The target is a DUF86 domain-containing protein from Thermoprotei.

Target sequence: MLLAKLLETIAAHVELLDEAARRGVDWGDTLSLYAVLHALQVHTQAVIDYLLRTCSLLGASVETPLACVQALQQRGLLEGGEADMLRRLIRFRNIVLHQYGSIDVERVKRVLEGRGYRDAALVVRRIHEMLREKGIEDP

Starting minibinder sequence: NNDDGDSDEEVIDMLVLQGRYFVAVVKALQKGDLKKLKKLLKEFKKVAKKAQKFANSFVKDLGKILQIFVDIEVKRLKQ

Modelled complex:
């Protein structure tokens, strides 16, 4: 069941990110930076894949994550603030190392310190419970 | 079937697999379990290489970043 696997992945990475935020991150240490970046990217991609799978199960004909957020908002499953947060998350997902070697460390810091990954996980969990209550199965 | 491109199920399964190995590596680092860490990094490197063969750009890019992380950790363990 793909949605359950995604939820497990999201929850495990929220736990790692919460611990990193509590302990403080040595942003000058390349390994620590890469670990936080990787955790955020897996978390972000799992949220996006959850949303796309949900849109598919609901019969929404969407081709992009942004179209999926719009469809969920139009169906009353996302409030405006939630939809705006998810759009920002989708735009964040493309942080990659350039072959020339720079990461936008300040953006990574803002996402971690602002706990934006937690807010996304809460929205996904709420949608999951609603799908279960409606008897919508993930094959 | 990867020959026809990535299915949605294959993309999600690879993302989940990458995540599981990452969590295990972080836990082994936190416990100082160097024997388990070495074993996990060897397997994690294989996962990173497989991810980089995906047509899906997000899975491929995650695989590239993961490869860098694994290579750095492997070097640290040899020193």
């Amino acid at each position: 069941m793909l949605l359950a696997k995604l939820l497990e992945t999201i929850a495990a990475h929220v736990e790692l990110l919460d611990e990193a935020a509590r302990r403080g991150v040595d942003w000058g240490d390349t390994l620590s930076l890469y670990a936080v970046l990787h955790a955020l990217q897996v978390h972000t991609q799992a949220v996006i894949d959850y949303l796309l799978r949900t849109c598919s199960l609901l019969g929404a004909s969407v081709e992009t994550p942004l179209a999926c957020v719009q469809a969920l908002q139009q169906r009353g499953l996302l409030e405006g603030g939630e939809a705006d947060m998810l759009r920002r998350l989708i735009r964040f997902r493309n942080i990659v190392l350039h072959q020339y070697g720079s990461i936008d460390v300040e953006r990574v810091k803002r996402v971690l310190e602002g706990r934006g990954y937690r807010d996304a996980a809460l929205v996904v969990r709420r949608i999951h419970e609603m799908l279960r209550e409606k008897g919508i199965e993930d094959p | 079937n990867n020959d026809d491109g990535d299915s949605d199920e294959e993309v999600i399964d690879m993302l989940v697999l990458q995540g599981r190995y990452f969590v295990a590596v972080v836990k082994a680092l936190q416990k100082g379990d160097l024997k388990k860490l070495k074993k996990l990094l060897k397997e994690f490197k294989k996962v990173a290489k497989k991810a980089q063969k995906f047509a899906n750009s997000f899975v491929k890019d995650l695989g590239k970043i993961l490869q860098i992380f694994v290579d750095i950790e492997v070097k640290r363990l040899k020193q």

All structures and effects on binding described here are computed predictions, not measurements.

The first mutant combines E9W and F22L in the binder's first helix. Glu9 rests against the target's Leu2, while Phe22 sits among the target's Leu16, Ala35, His38 and Ala39. In the presence of these substitutions, predicted binding is diminished, and the starting design remains the current lead. The mutant cannot be placed reliably on the target. Leucine may fill the phenylalanine's space poorly, but its effect cannot be separated from that of Trp9.

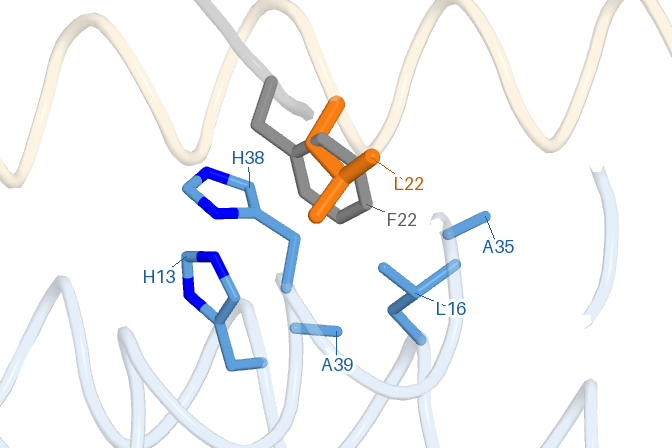
F22L beside target Leu16, Ala35, His38 and Ala39, with the old side chain in gray, the new one in orange and target residues in blue. Here and below, any dashes link polar atoms that lie close in one sampled model; only those that persist from model to model count as bonds in the text.

F22Y alone adds a hydroxyl to the ring lying against those same target residues. Relative to the current lead, this mutant reduces predicted binding and is set aside. No dependable bound structure emerges, but a plausible reason is that this largely nonpolar pocket has no good place for a buried hydroxyl.

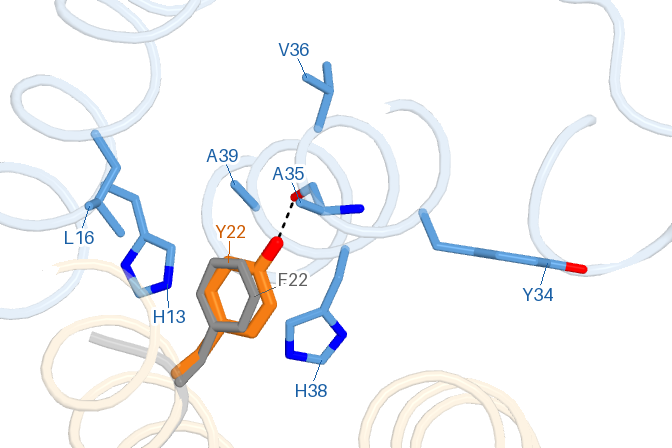
F22Y with target Leu16, Ala35, His38, Ala39 and their neighbors.

The next mutant pairs V16E in the first helix with R76K in the third. Val16 touches target Lys5, and Arg76 forms a salt bridge with target Asp29 while leaning on Leu31. In this model, the pair leaves the binder worse at binding, so neither is kept. The modelled placement is too uncertain to assign blame. Glutamate could be costly in a partly covered position, or lysine could be an imperfect stand-in for the longer arginine.

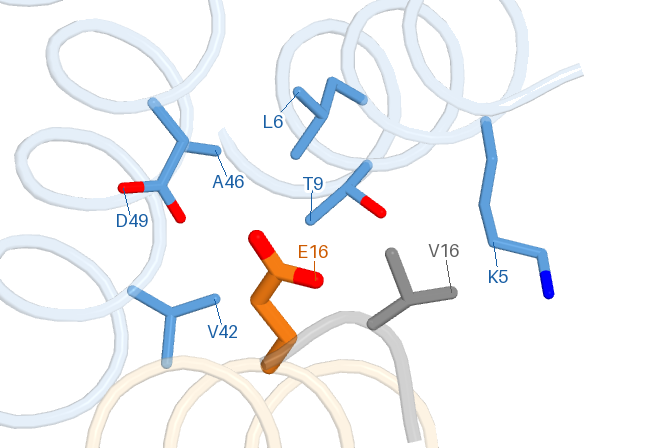
V16E with target Lys5, Leu6, Thr9, Val42, Ala46 and Asp49.

F58D replaces a third-helix phenylalanine that lies against the target's Gln45 and Arg93. The computed verdict is strongly beneficial, and this mutant becomes the current lead. Asp58 hydrogen-bonds to Gln45 and forms a salt bridge with Arg93, which probably suits this polar, positively charged patch much better than an aromatic ring does. Other contacts shift too: binder Leu15 trades target Val42 for Asp49, and binder Ile65 reaches target His38 and Gln41.

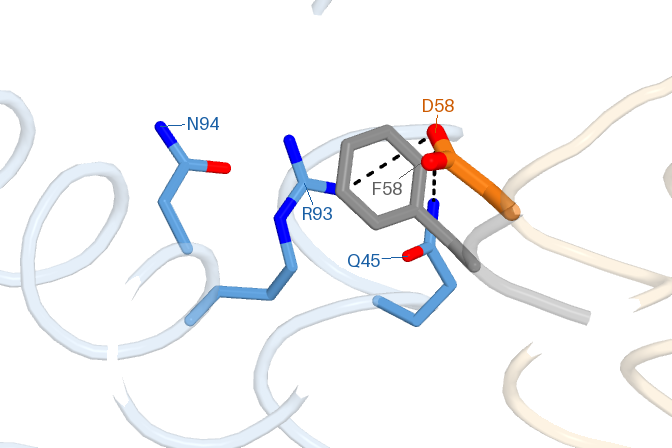
F58D with target Gln45, Arg93 and Asn94.

L15Q changes a first-helix leucine that now contacts target Gln45, Ala46 and Asp49. The mutant is predicted to engage the target far less strongly than the current lead, so Leu15 stays. Gln15 only grazes Gln45 and Asp49, although binder Asp8 gains a salt bridge with target Arg53. Lost packing may contribute in this sequence background, but the contacts do not fully explain so large a drop.

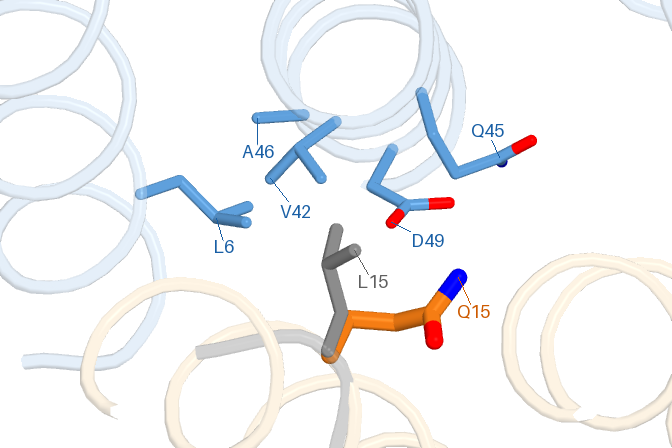
L15Q with target Leu6, Val42, Gln45, Ala46 and Asp49.

D8E and L66S come together. Asp8, in the first helix, scarcely reaches target Arg53, and Leu66, in the third, rests on target His38. The sequence containing both is expected to bind more tightly and becomes the current lead. Glu8 makes a salt bridge with Arg53, likely thanks to its extra methylene, and Ser66 hydrogen-bonds to His38. Binder Leu62 also settles against His38, while Leu15 shifts from target Asp49 back to Val42. Either substitution, or both, could account for the gain.

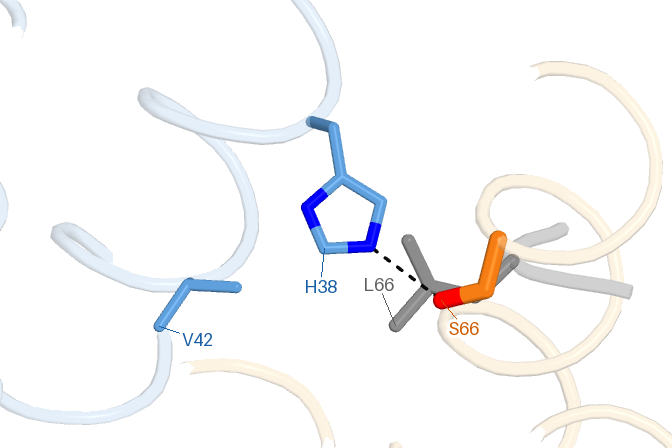
L66S with target His38 and Val42.

I65G removes a third-helix side chain that contacts target His38 and Gln41. With this substitution, modelled binding appears essentially unaffected, and the current lead stands. Gly65 makes only glancing contact with target His38 and Tyr100, which suggests that the isoleucine's packing brings little net benefit.

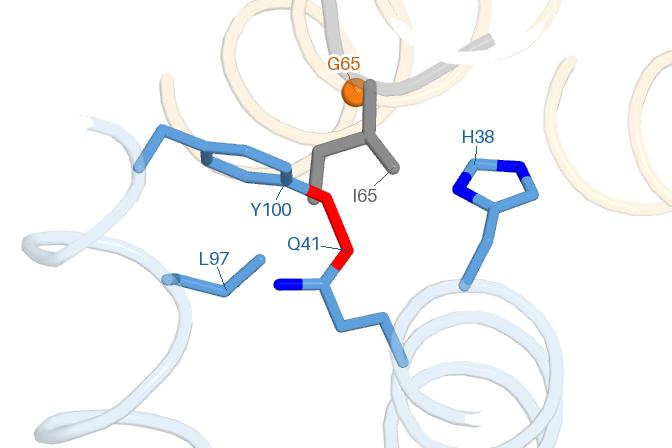
I65G with target His38, Gln41, Leu97 and Tyr100.

The following mutant combines I65G with E73V, farther along the same helix. In the current lead, Ile65 still touches target His38 and Gln41, and Glu73 lies against target Leu31. What this pair does to predicted binding is improve it, and both substitutions are carried forward. Neither new residue does more than brush the target, though binder Val23 picks up target His13 and binder Leu15 again trades Val42 for Asp49. Because I65G alone is neutral, the gain points to E73V, by itself or in concert with Gly65. Removing a charge from beside the nonpolar Leu31 is one possible reason.

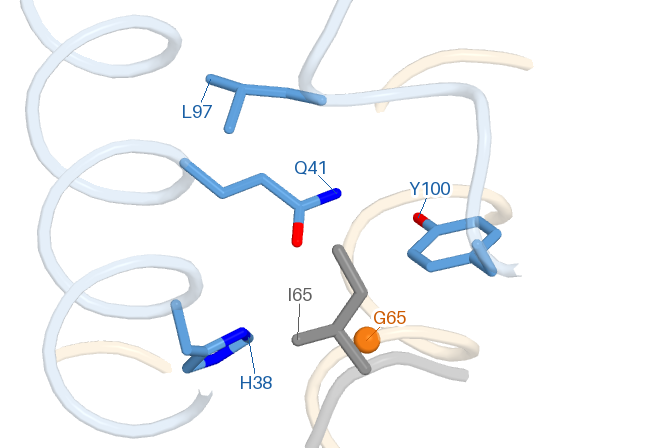
I65G in the double mutant, with target His38, Gln41, Leu97 and Tyr100.

Q30M alters a first-helix glutamine that hydrogen-bonds to target Glu19. In this model, it leaves the binder about as good as before, and Gln30 is retained. Met30 gives up the hydrogen bond and only skims target Glu19 and Arg23. The bond may be worth little, as is common where water competes for the same partners.

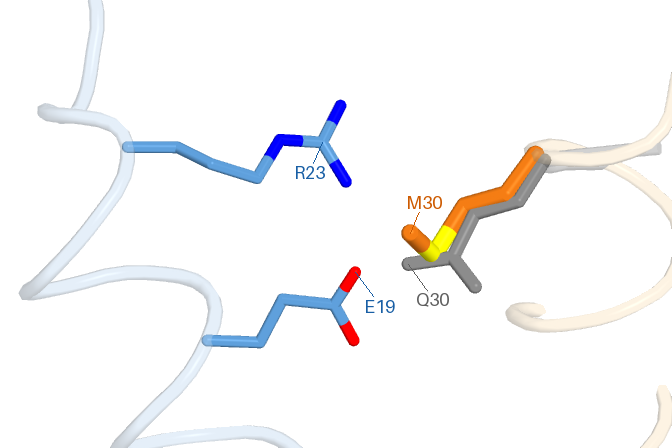
Q30M with target Glu19 and Arg23.

L15K puts a positive charge where leucine meets target Gln45, Ala46 and Asp49. The computed verdict is that the change is inconsequential, and it is not adopted. Lys15 stays in close contact with Gln45 and Asp49, adding a hydrogen bond to the former and a salt bridge to the latter. These interactions may only repay the cost of drawing a charged group out of water.

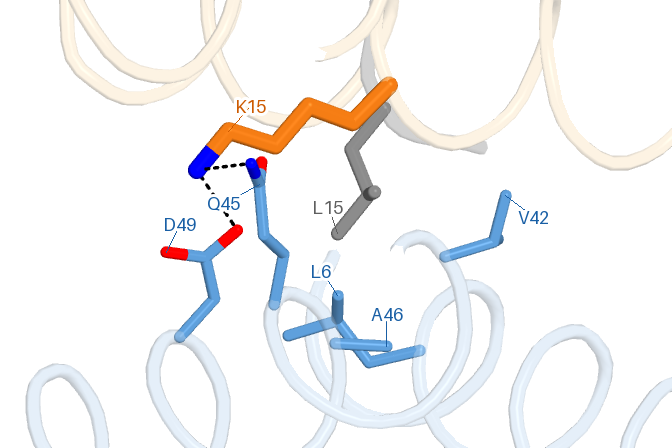
L15K with target Leu6, Val42, Gln45, Ala46 and Asp49.

L15D replaces that same leucine, this time alongside V23I, at a first-helix valine touching target His13 and Leu16. This mutant is predicted to engage the target about as strongly as the current lead, which is kept. Asp15 sits near the like charge of target Asp49, and binder Asp58 loses its hydrogen bond to Gln45. Meanwhile, Ile23 extends its reach to target Ala12, and binder Ile12 gains target Asp49 and Arg53. Gains may offset losses, or position 15 may simply be tolerant in this background.

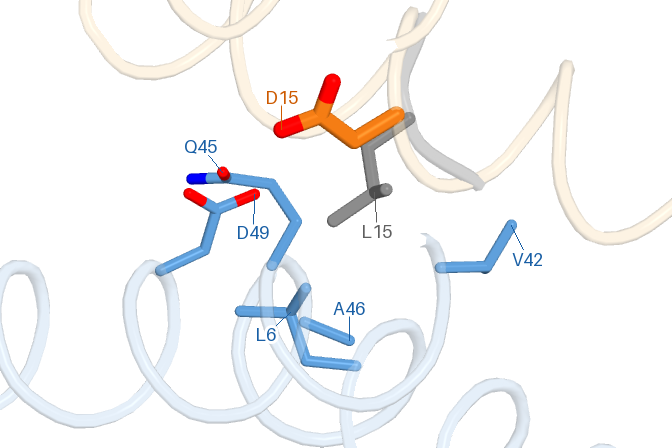
L15D with target Leu6, Val42, Gln45, Ala46 and Asp49.

F44W enlarges a second-helix residue that has only faint contact with target His38. The resulting sequence is expected to bind with much the same tightness and is not taken forward. Trp44 does lie against His38, but binder Leu62 loses its contact with that histidine and Ser66 loses its hydrogen bond. The larger ring seems to exchange existing interactions for a new one.

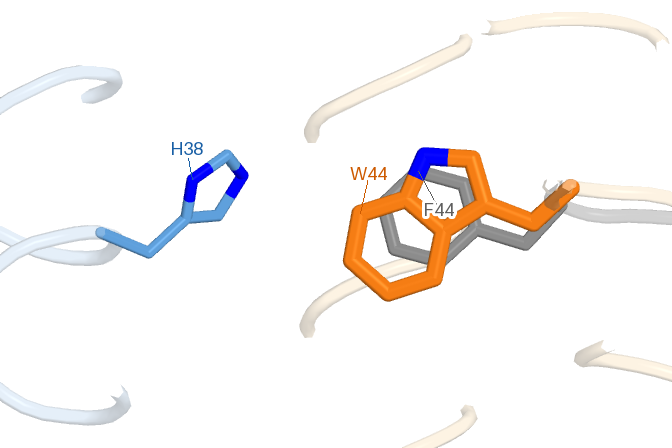
F44W with target His38.

E8Q and I72S change residues in the first and third helices. Glu8 pairs with target Arg53, while Ile72 covers target Thr30, Leu31 and Tyr34. In their presence, predicted binding is little altered, and the current lead remains. Gln8 replaces the salt bridge with hydrogen bonds to target Arg53, Ser56 and the backbone of Leu52. Ser72 keeps only Tyr34, which binder Phe69 no longer touches. Both substitutions could be harmless, or the new hydrogen bonds could balance the lost packing.

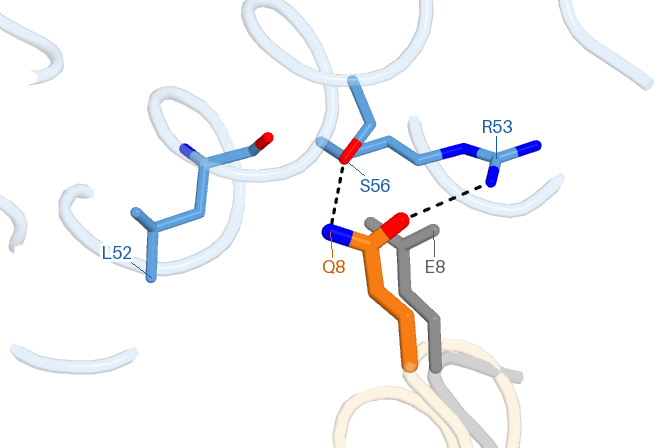
E8Q with target Leu52, Arg53 and Ser56.

I68E introduces a charge where a third-helix isoleucine touches target Tyr34 and Tyr100. Relative to the current lead, it does essentially nothing to modelled binding, so Ile68 stays. Glu68 retains just a light touch on Tyr34, implying that close packing against these tyrosines is dispensable at this position.

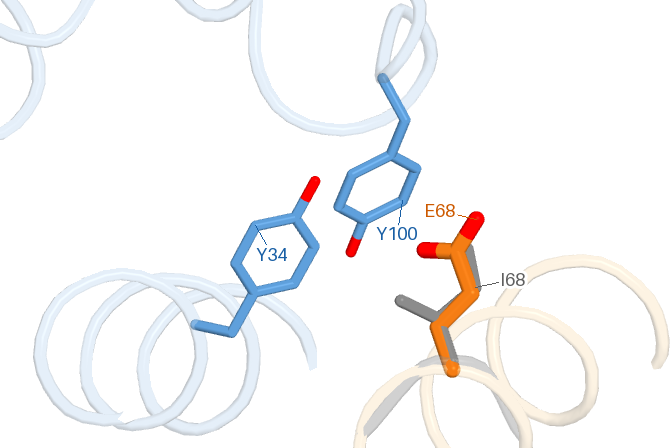
I68E with target Tyr34 and Tyr100.

I12F places a ring where a first-helix isoleucine meets target Leu2 and Leu6. In this model, the binder ends up neither clearly better nor worse, and Ile12 is kept. Phe12 holds on to Leu2 but exchanges Leu6 for target Asp49 and Arg53, apparently an even trade.

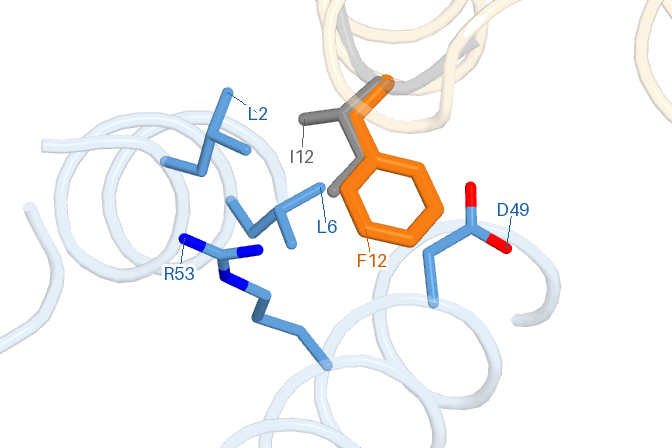
I12F with target Leu2, Leu6, Asp49 and Arg53.

D58S and I68K both fall in the third helix. Asp58 has its hydrogen bond to target Gln45 and salt bridge with Arg93, and Ile68 rests against target Tyr34 and Tyr100. The computed verdict is neutral, leaving the current lead in place. Ser58 hydrogen-bonds to both Gln45 and Arg93, and Lys68 keeps contact with Tyr34. Although the substitutions are not tested separately, this suggests that small size and hydrogen bonding matter more at position 58 than a negative charge does.

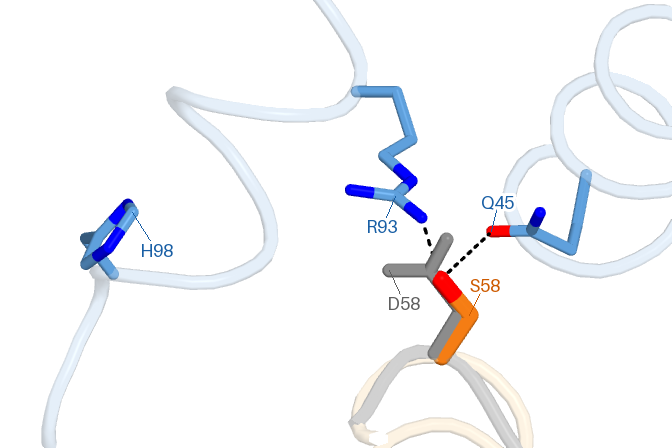
D58S with target Gln45, Arg93 and His98.

The best design overall carries D8E, F58D, I65G, L66S and E73V. It is predicted to bind far better than the starting design, and its interface is modelled with confidence.

Final sequence: NNDDGDSEEEVIDMLVLQGRYFVAVVKALQKGDLKKLKKLLKEFKKVAKKAQKFANSDVKDLGKGSQIFVDIVVKRLKQ

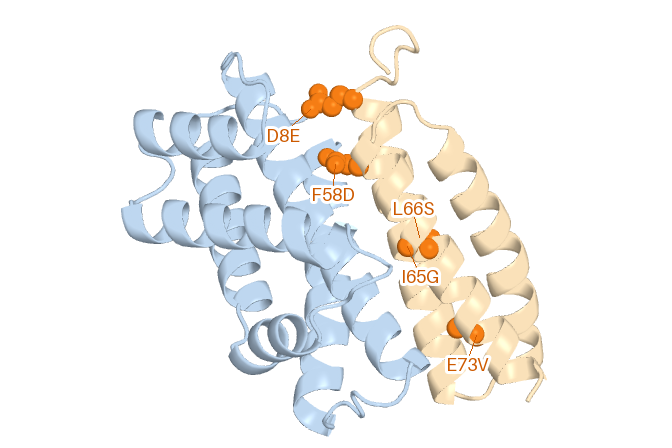
The whole final complex, with the target in pale blue, the binder in pale orange and the side chains that differ from the start as orange spheres.

The predictions favor a binder that presents its first and third helices to this target, matching nonpolar packing with well-placed polar groups. The clearest preferences are at binder positions 22 and 58. Position 22 favors phenylalanine in the pocket formed by target His13, Leu16, Ala35, His38 and Ala39, where even tyrosine is best avoided. Position 58 favors a small hydrogen-bonding residue facing target Gln45 and Arg93: aspartate is much preferred to phenylalanine, and serine appears to serve as well.

Glu8 and Ser66 are favored as a pair, offering polar partners to target Arg53 and His38. Valine is preferred to glutamate at position 73, beside target Leu31, at least when Gly65 is present. Val16 and Arg76 are worth keeping, since changing them together to glutamate and lysine weakens predicted binding. At position 15, leucine is a sound choice and lysine is tolerated, as is aspartate alongside Ile23, whereas glutamine is strongly disfavored in the background where it is tried.

Binder positions 12, 30, 44, 65 and 68 each accept the single substitution tested with little predicted effect. At these sites, neither added bulk nor the gain or loss of a contact is enough by itself to change the expected binding.